# Reading a minibinder's interface, change by change

Our target was a DUF302 domain-containing protein from Eikenella.

Target sequence: MTNPNHLILPSRFGFAETLAVLKQAFAAKQITLFAEIPHSALAAEHGLPLAPASLLIVGHPAKGTPLMQADLLLAAELPLKVLVYEQNGRVQVLYRRVLPLVAGRGLDAAETGAGQIDAATGALIAAALESVPG

Starting binder: SREELEGMSKEVFEMFKDDPPEEIELAARGLVRYVSIMYPSPDNFDEKLKLIRELIPEEFKKLAQ

Structure prediction before any mutation:
């Protein structure tokens, strides 16, 4: 089994609650929500069917800037991308890892901190999805 | 590798350093889940959790009882 590009975790919450839980977790760790791209809501505005899907674009300049200093073109792949979606009646969260992007550009992953960024983001998402709502 | 796991653990626990012990435990379990998915290994969950807890900086060990 190779090292996949995406972390995919099931959510114990519904679609809207998963979004809220993740946004709160990111805010609590001072991770900025730069944008939400509500793919399914946008599709519905044009009369097109799409399973629930929203993309969260999140990050922190202190973590992302060293990557872009190493290779400015990584700015096209950043900030971090977290997708909340429903598939087969189950809400899931997909995090697109940065480490494969860094490796694909021939950069030293240890010097960029990409592995640590991925691990911290993945652990935060997993912890948020296991939290007890009140 | 052990060195990679140590780096990941330090980053995660720095992020959660001011949280209550139950949240630090959730973070540790979250890291094990992440590592198990991304770096498949014959080690089981409890063995990985034990290793990650041993890599917690001393200042956090009191919080992660």

Every structure and binding effect here was computed, and would need an experiment to confirm it.

## 1. Tyr39 to Pro

We began in a binder loop, changing Tyr39, which rested against the target's Asn3, to Pro. The prediction was a regression from the starting design, which remained our baseline, the best design so far. The variant could not be placed reliably, so contacts offered no explanation, though proline may have constrained the loop.

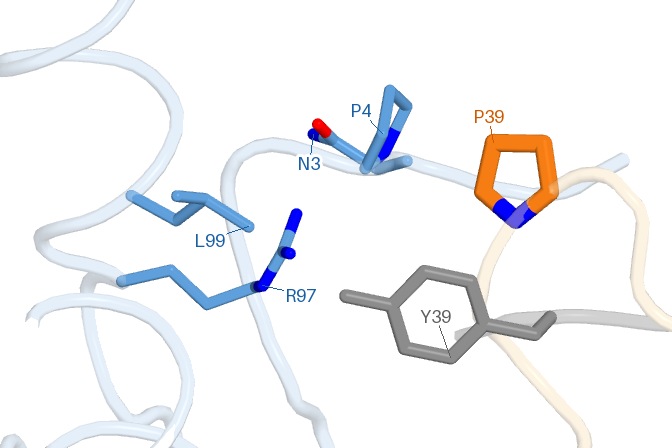
Tyr39 to Pro, with the old side chain gray, the new one orange, and target Asn3, Pro4, Arg97 and Leu99 blue. Throughout, dashed lines are the polar contacts of just the one model drawn; only those that persist from model to model count as bonds in the text.

## 2. Glu11 to Ala, Phe13 to Ala

In the binder's first helix, Glu11 and Phe13 both became Ala. Glu11 had formed a salt bridge with target Lys63 and touched Gln116, while Phe13 had no lasting contact. This variant was predicted to bind more tightly, and it became the baseline.

Ala11 still touched Gln116, but the bridge was gone, as was binder Val12's contact with target Ala120. Alanine favors helices, which might explain the gain, although neither change was tested alone.

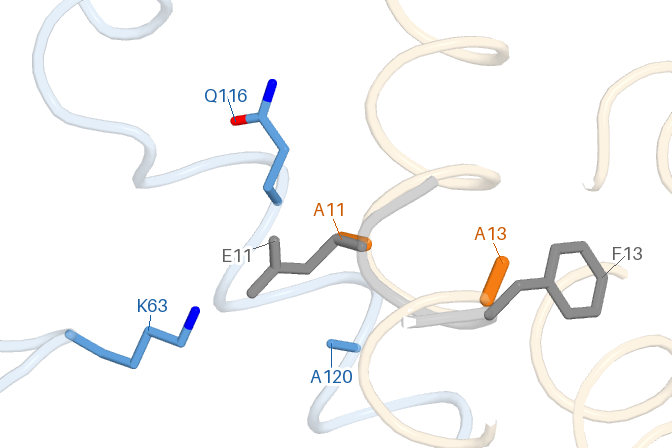
Glu11 to Ala and Phe13 to Ala, with target Lys63, Gln116 and Ala120.

## 3. Phe16 to Arg, Leu26 to Met

Next, binder Phe16, lying against target Lys29 and Leu124, became Arg, and binder Leu26, against target Ala127, became Met. Predicted affinity was compromised, so the baseline stood.

Met26 still reached Ala127, but Arg16 lost Leu124 and brought a positive charge close to Lys29. Repulsion and lost hydrophobic packing were plausible causes, though Met26 may have contributed.

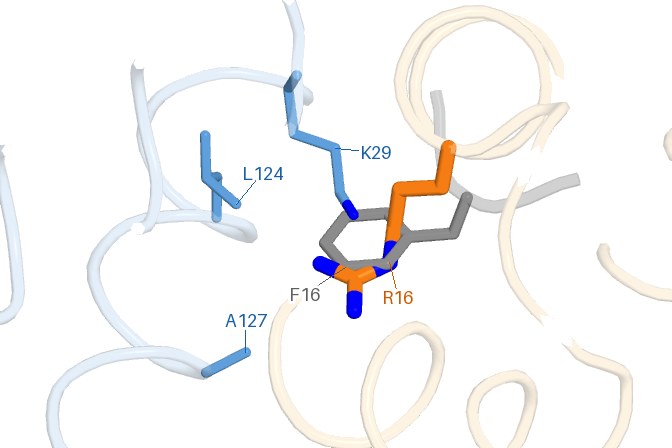
Phe16 to Arg, with target Lys29, Leu124 and Ala127.

## 4. Met8 to Gly, Asn44 to Ser

Binder Met8, which leaned on target Ala119, became Gly, and Asn44, in a binder loop with no regular target partner, became Ser. The pair was a likely improvement in the model, and we carried it forward.

Gly8 only grazed Ala119. Binder Val12 drew back from target Ala123, while binder Tyr39 gained a hydrogen bond to target Arg97. Perhaps less bulk let the binder settle differently, but the credit belonged to the pair.

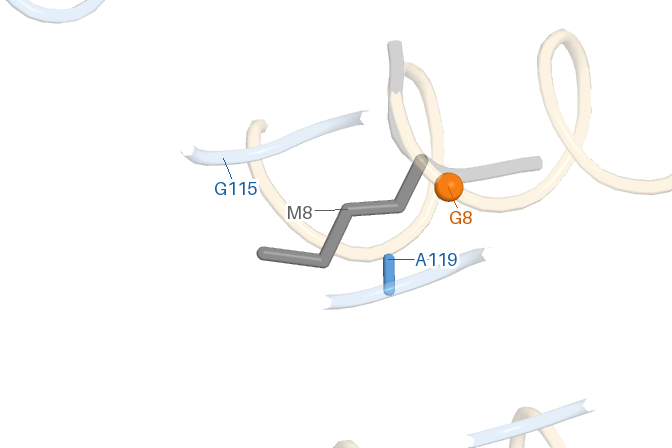
Met8 to Gly, with target Gly115 and Ala119.

## 5. Ile52 to Val

In the binder's third helix, Ile52, which had no persistent target contact, became Val. The binder ended up with better predicted binding, giving us a new baseline. Val52 stayed off the interface too, so the contacts did not explain the gain.

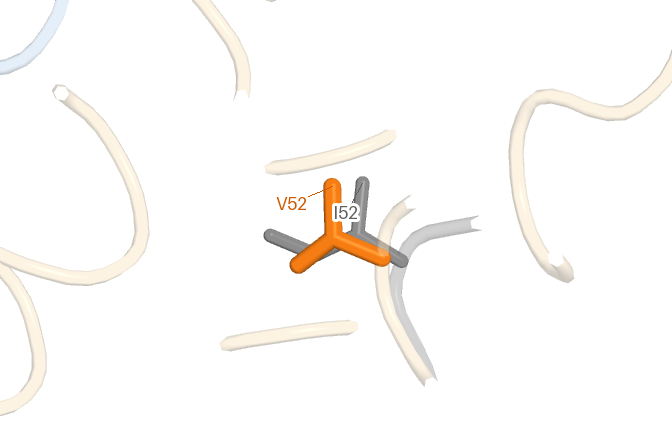
Ile52 to Val, with no target residue near enough to draw.

## 6. Met38 to Tyr

At the end of the binder's second helix, Met38 nestled among target Pro4, His6, Leu7 and Arg97. Changing it to Tyr weakened predicted binding, and Met stayed.

Tyr38 made hydrogen bonds to the target backbone at Asn3, His6 and Leu7, but its neighbors paid a price. Binder Tyr34 lost packing against target Arg97 and Gly122, and binder Ile37 lost target Leu7. The rigid ring probably fitted less well than flexible methionine.

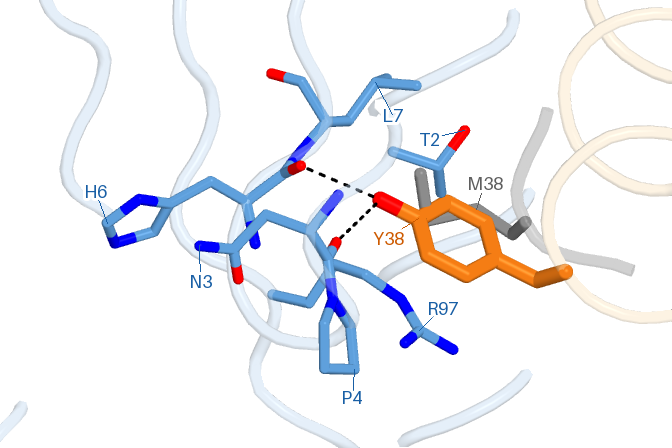
Met38 to Tyr, with target Asn3, Pro4, His6, Leu7 and Arg97.

## 7. Met15 to Gln, Phe16 to Gln

Binder Met15 and Phe16 both became Gln. Each had touched target Lys29 and Leu124, and Met15 also reached Ala120. The computed result was a large regression from the baseline, and we dropped the pair.

Neither glutamine held on to the target, the binder shifted, and its Asp19 lost a salt bridge to Lys29. This patch apparently needed nonpolar partners, which can cover both leucine and the hydrocarbon stem of lysine.

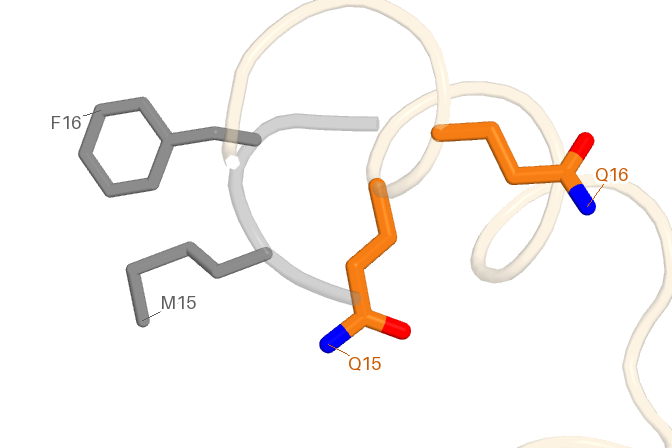
Met15 to Gln and Phe16 to Gln, with the old binder overlaid on the new pose and no target residue within drawing range.

## 8. Val12 to Asn, Leu31 to Val

Binder Val12, which brushed target Ala123, became Asn, and binder Leu31, which brushed target Ala119 and Ala123, became Val. The variant was predicted to bind far less tightly than the baseline and was set aside.

Both new residues made only glancing contacts, and binder Phe16 lost target Leu124. A new salt bridge from binder Glu14 to target Lys63 did not compensate. A polar amide beside the target's alanines, poorer packing from the shorter valine, or both may have been responsible.

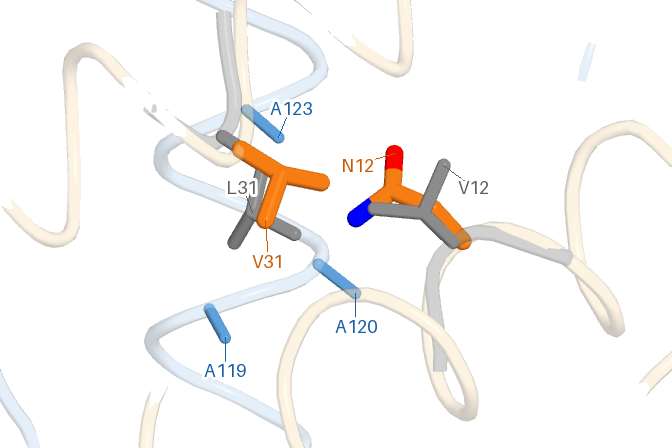
Val12 to Asn and Leu31 to Val, with target Ala119, Ala120 and Ala123.

## 9. Phe60 to Leu

Back in the binder's third helix, Phe60, with no sustained target contact, became Leu. Predicted affinity improved, and Leu60 joined the baseline. It found no target partner either, so the interface gave us no reason for the result.

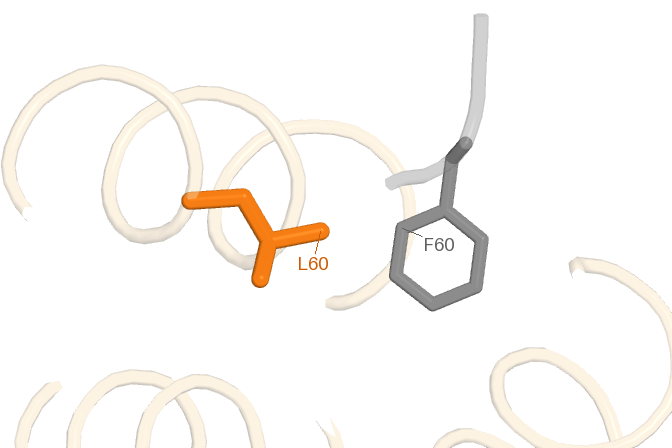
Phe60 to Leu, with the old binder overlaid on the new pose and no target residue close enough to show.

## 10. Met38 to Trp

We returned to binder Met38, seated against target Pro4, His6, Leu7 and Arg97, and it became Trp. The model marked this as a likely major setback, and we kept Met.

Both Trp38 and binder Ile37 lost target Leu7, and binder Tyr39 lost its hydrogen bond to Arg97. As with tyrosine, a large ring seemed to unsettle its neighbors.

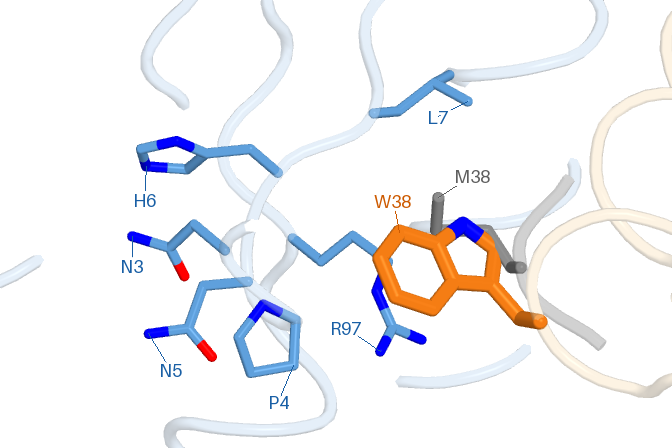
Met38 to Trp, with target Pro4, His6, Leu7 and Arg97.

## 11. Asp19 to Tyr

Asp19, the binder loop residue that formed a salt bridge with target Lys29, became Tyr. The design ended up binding worse in the prediction, so Asp remained.

Tyr19 lay along Lys29 and hydrogen-bonded both to it and to the backbone of target Ala28. Those neutral contacts apparently could not replace the attraction between opposite charges.

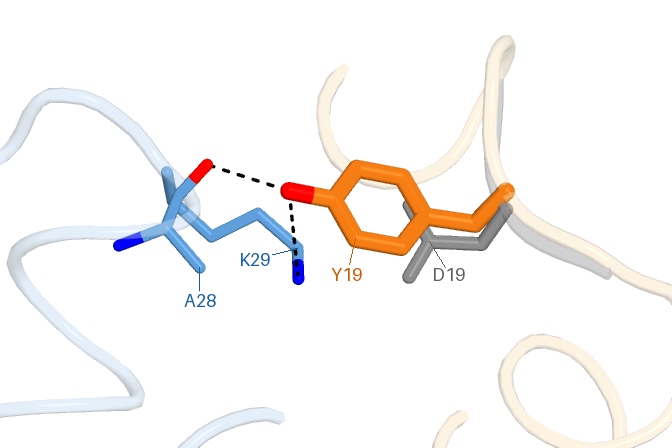
Asp19 to Tyr, with target Ala28 and Lys29.

## 12. Pro57 to Asp

This step took Pro57, in the binder's third helix and off the interface, to Asp. It had essentially no effect on predicted binding, and the baseline kept Pro. Asp57 did not engage the target either, consistent with that indifference.

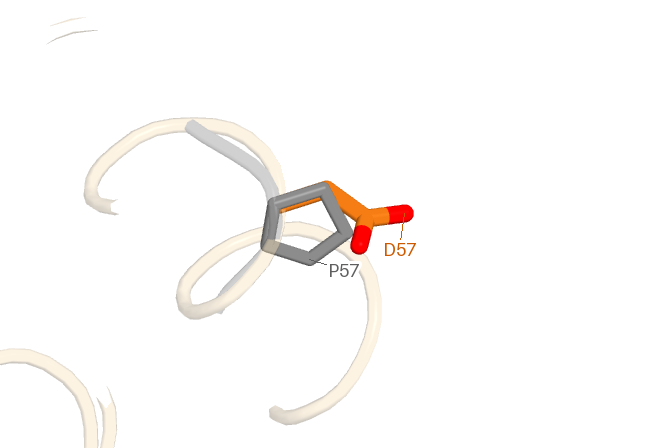
Pro57 to Asp, with no target residue near enough to draw.

## 13. Ala11 to Glu, Tyr34 to Ala

Binder Ala11, touching target Gln116, went back to Glu, while binder Tyr34 became Ala. The tyrosine had spanned target Leu7, Arg97, Asp118, Ala119 and Gly122, with a hydrogen bond to Arg97. We saw a predicted regression from the baseline and kept neither change.

Glu11 regained its bridge to target Lys63, but Ala34 reached only Gly122. Losing the ring's broad coverage was a plausible cost, though Glu11 may also have hurt.

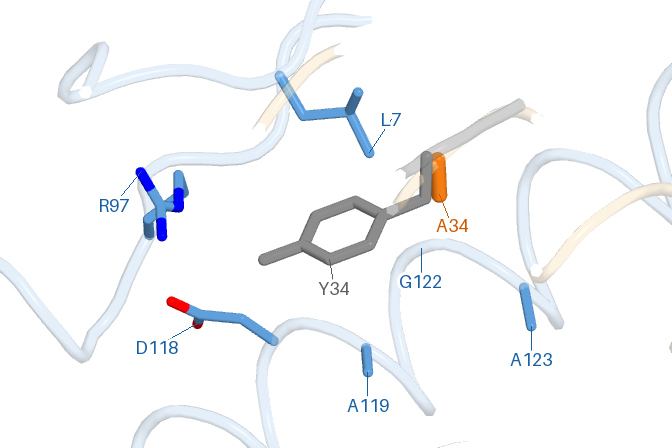
Tyr34 to Ala, with target Leu7, Arg97, Asp118, Ala119 and Gly122.

## 14. Leu26 to Ile, Gly30 to Val

Along the binder's second helix, Leu26 became Ile and Gly30 became Val. Leu26 had rested on target Ala127, and Gly30 had skimmed target Gly122, Ala123 and Ala126. This variant was predicted to bind far less tightly, leaving the baseline in place.

No trustworthy arrangement of the complex emerged, so we had no contacts to read. Glycine lets helices approach closely, and valine may have blocked that approach, but Ile26 could not be ruled out.

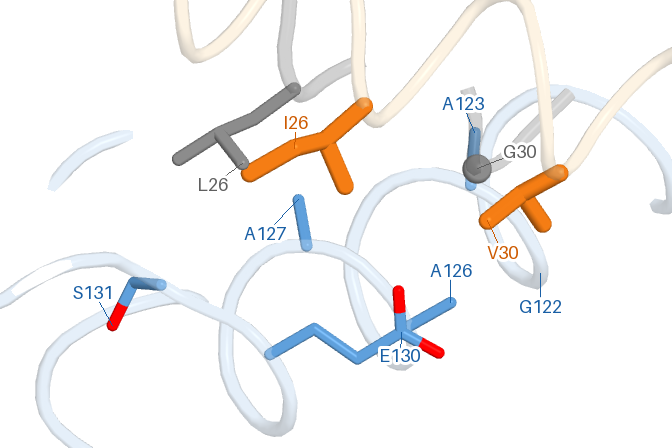
Gly30 to Val and Leu26 to Ile, with target Gly122, Ala123, Ala126 and Ala127.

## 15. Phe16 to Trp

Binder Phe16, against target Lys29 and Leu124, now became Trp. Computed affinity was about unaltered, and Phe stayed.

Trp16 kept both partners and added target Ala123, while binder Met15 lost Leu124 and gained a backbone hydrogen bond to Lys29. Either aromatic ring seemed able to cover this patch.

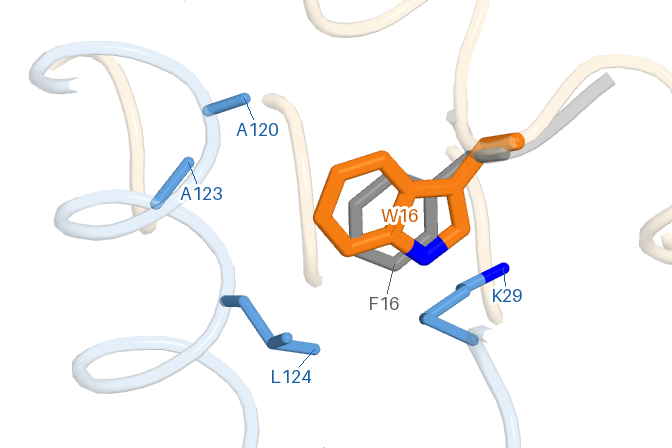
Phe16 to Trp, with target Lys29, Ala120, Ala123 and Leu124.

## 16. Ala11 to Glu, Met38 to Glu

Here Glu replaced both binder Ala11, beside target Gln116, and binder Met38, among target Pro4, His6, Leu7 and Arg97. The prediction pointed to a major setback, and the baseline held.

Glu11 formed a salt bridge with target Lys63 and Glu38 with Arg97, but Glu38 gave up Pro4, His6 and Leu7. Charge pairing probably could not repay the lost packing, although the two changes were not separated.

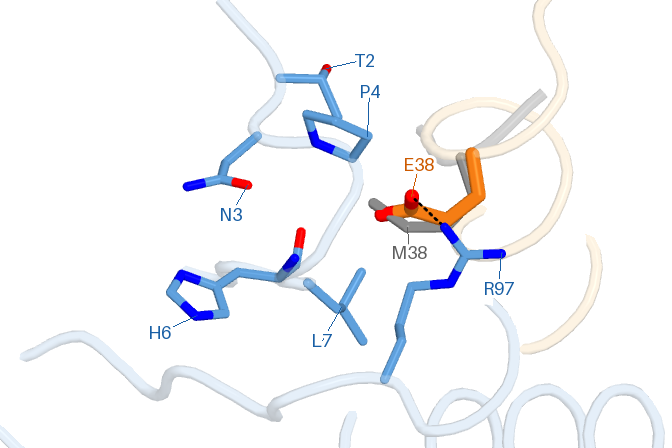
Met38 to Glu, with target Pro4, His6, Leu7 and Arg97.

## 17. Gly8 to Tyr

Binder Gly8, which only just reached target Ala119, became Tyr. The binder ended up with worse predicted binding, and we retained Gly.

Tyr8 lay against target Gly115, Gln116 and Ala119, while binder Tyr34 lost target Gly122. Together with step 4, this suggested that bulk here disturbed how the binder sat.

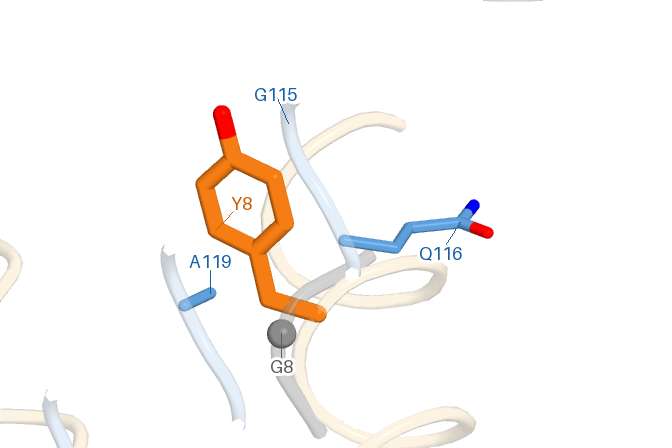
Gly8 to Tyr, with target Gly115, Gln116 and Ala119.

## What the predictions favored

The best design combined Met8 to Gly, Glu11 to Ala, Phe13 to Ala, Asn44 to Ser, Ile52 to Val and Phe60 to Leu. It was predicted to bind far better than the start, with a confidently modelled interface.

Final binder: SREELEGGSKAVAEMFKDDPPEEIELAARGLVRYVSIMYPSPDSFDEKLKLVRELIPEELKKLAQ

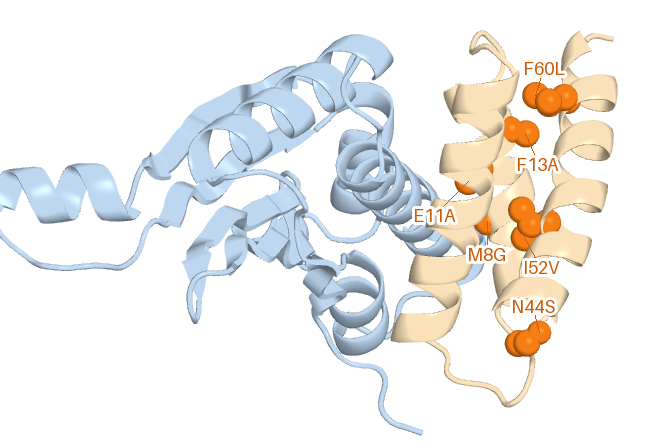
The final complex, with the target pale blue, the binder pale orange and side chains that differ from the start as orange spheres.

So what did this target want? Around its Lys29 and Leu124, the predictions favored a binder with nonpolar Met15, an aromatic ring at position 16 and negatively charged Asp19. Around its Leu7 and Arg97, they favored a binder with flexible Met38 and broad Tyr34, supported by packing from Ile37 and a hydrogen bond from Tyr39.

Facing the target's alanine-rich helix, the preferred binder had small residues at 8, 11 and 30 and kept nonpolar Val12, Leu26 and Leu31, though most of that evidence came from paired changes. Away from the interface, its Val52 and Leu60 each helped.

The predictions argued against polar replacements at binder positions 15 and 16, rings or negative charge at 38, bulk at 8 and proline at 39. They also gave little reason to trade existing packing for a new hydrogen bond or salt bridge.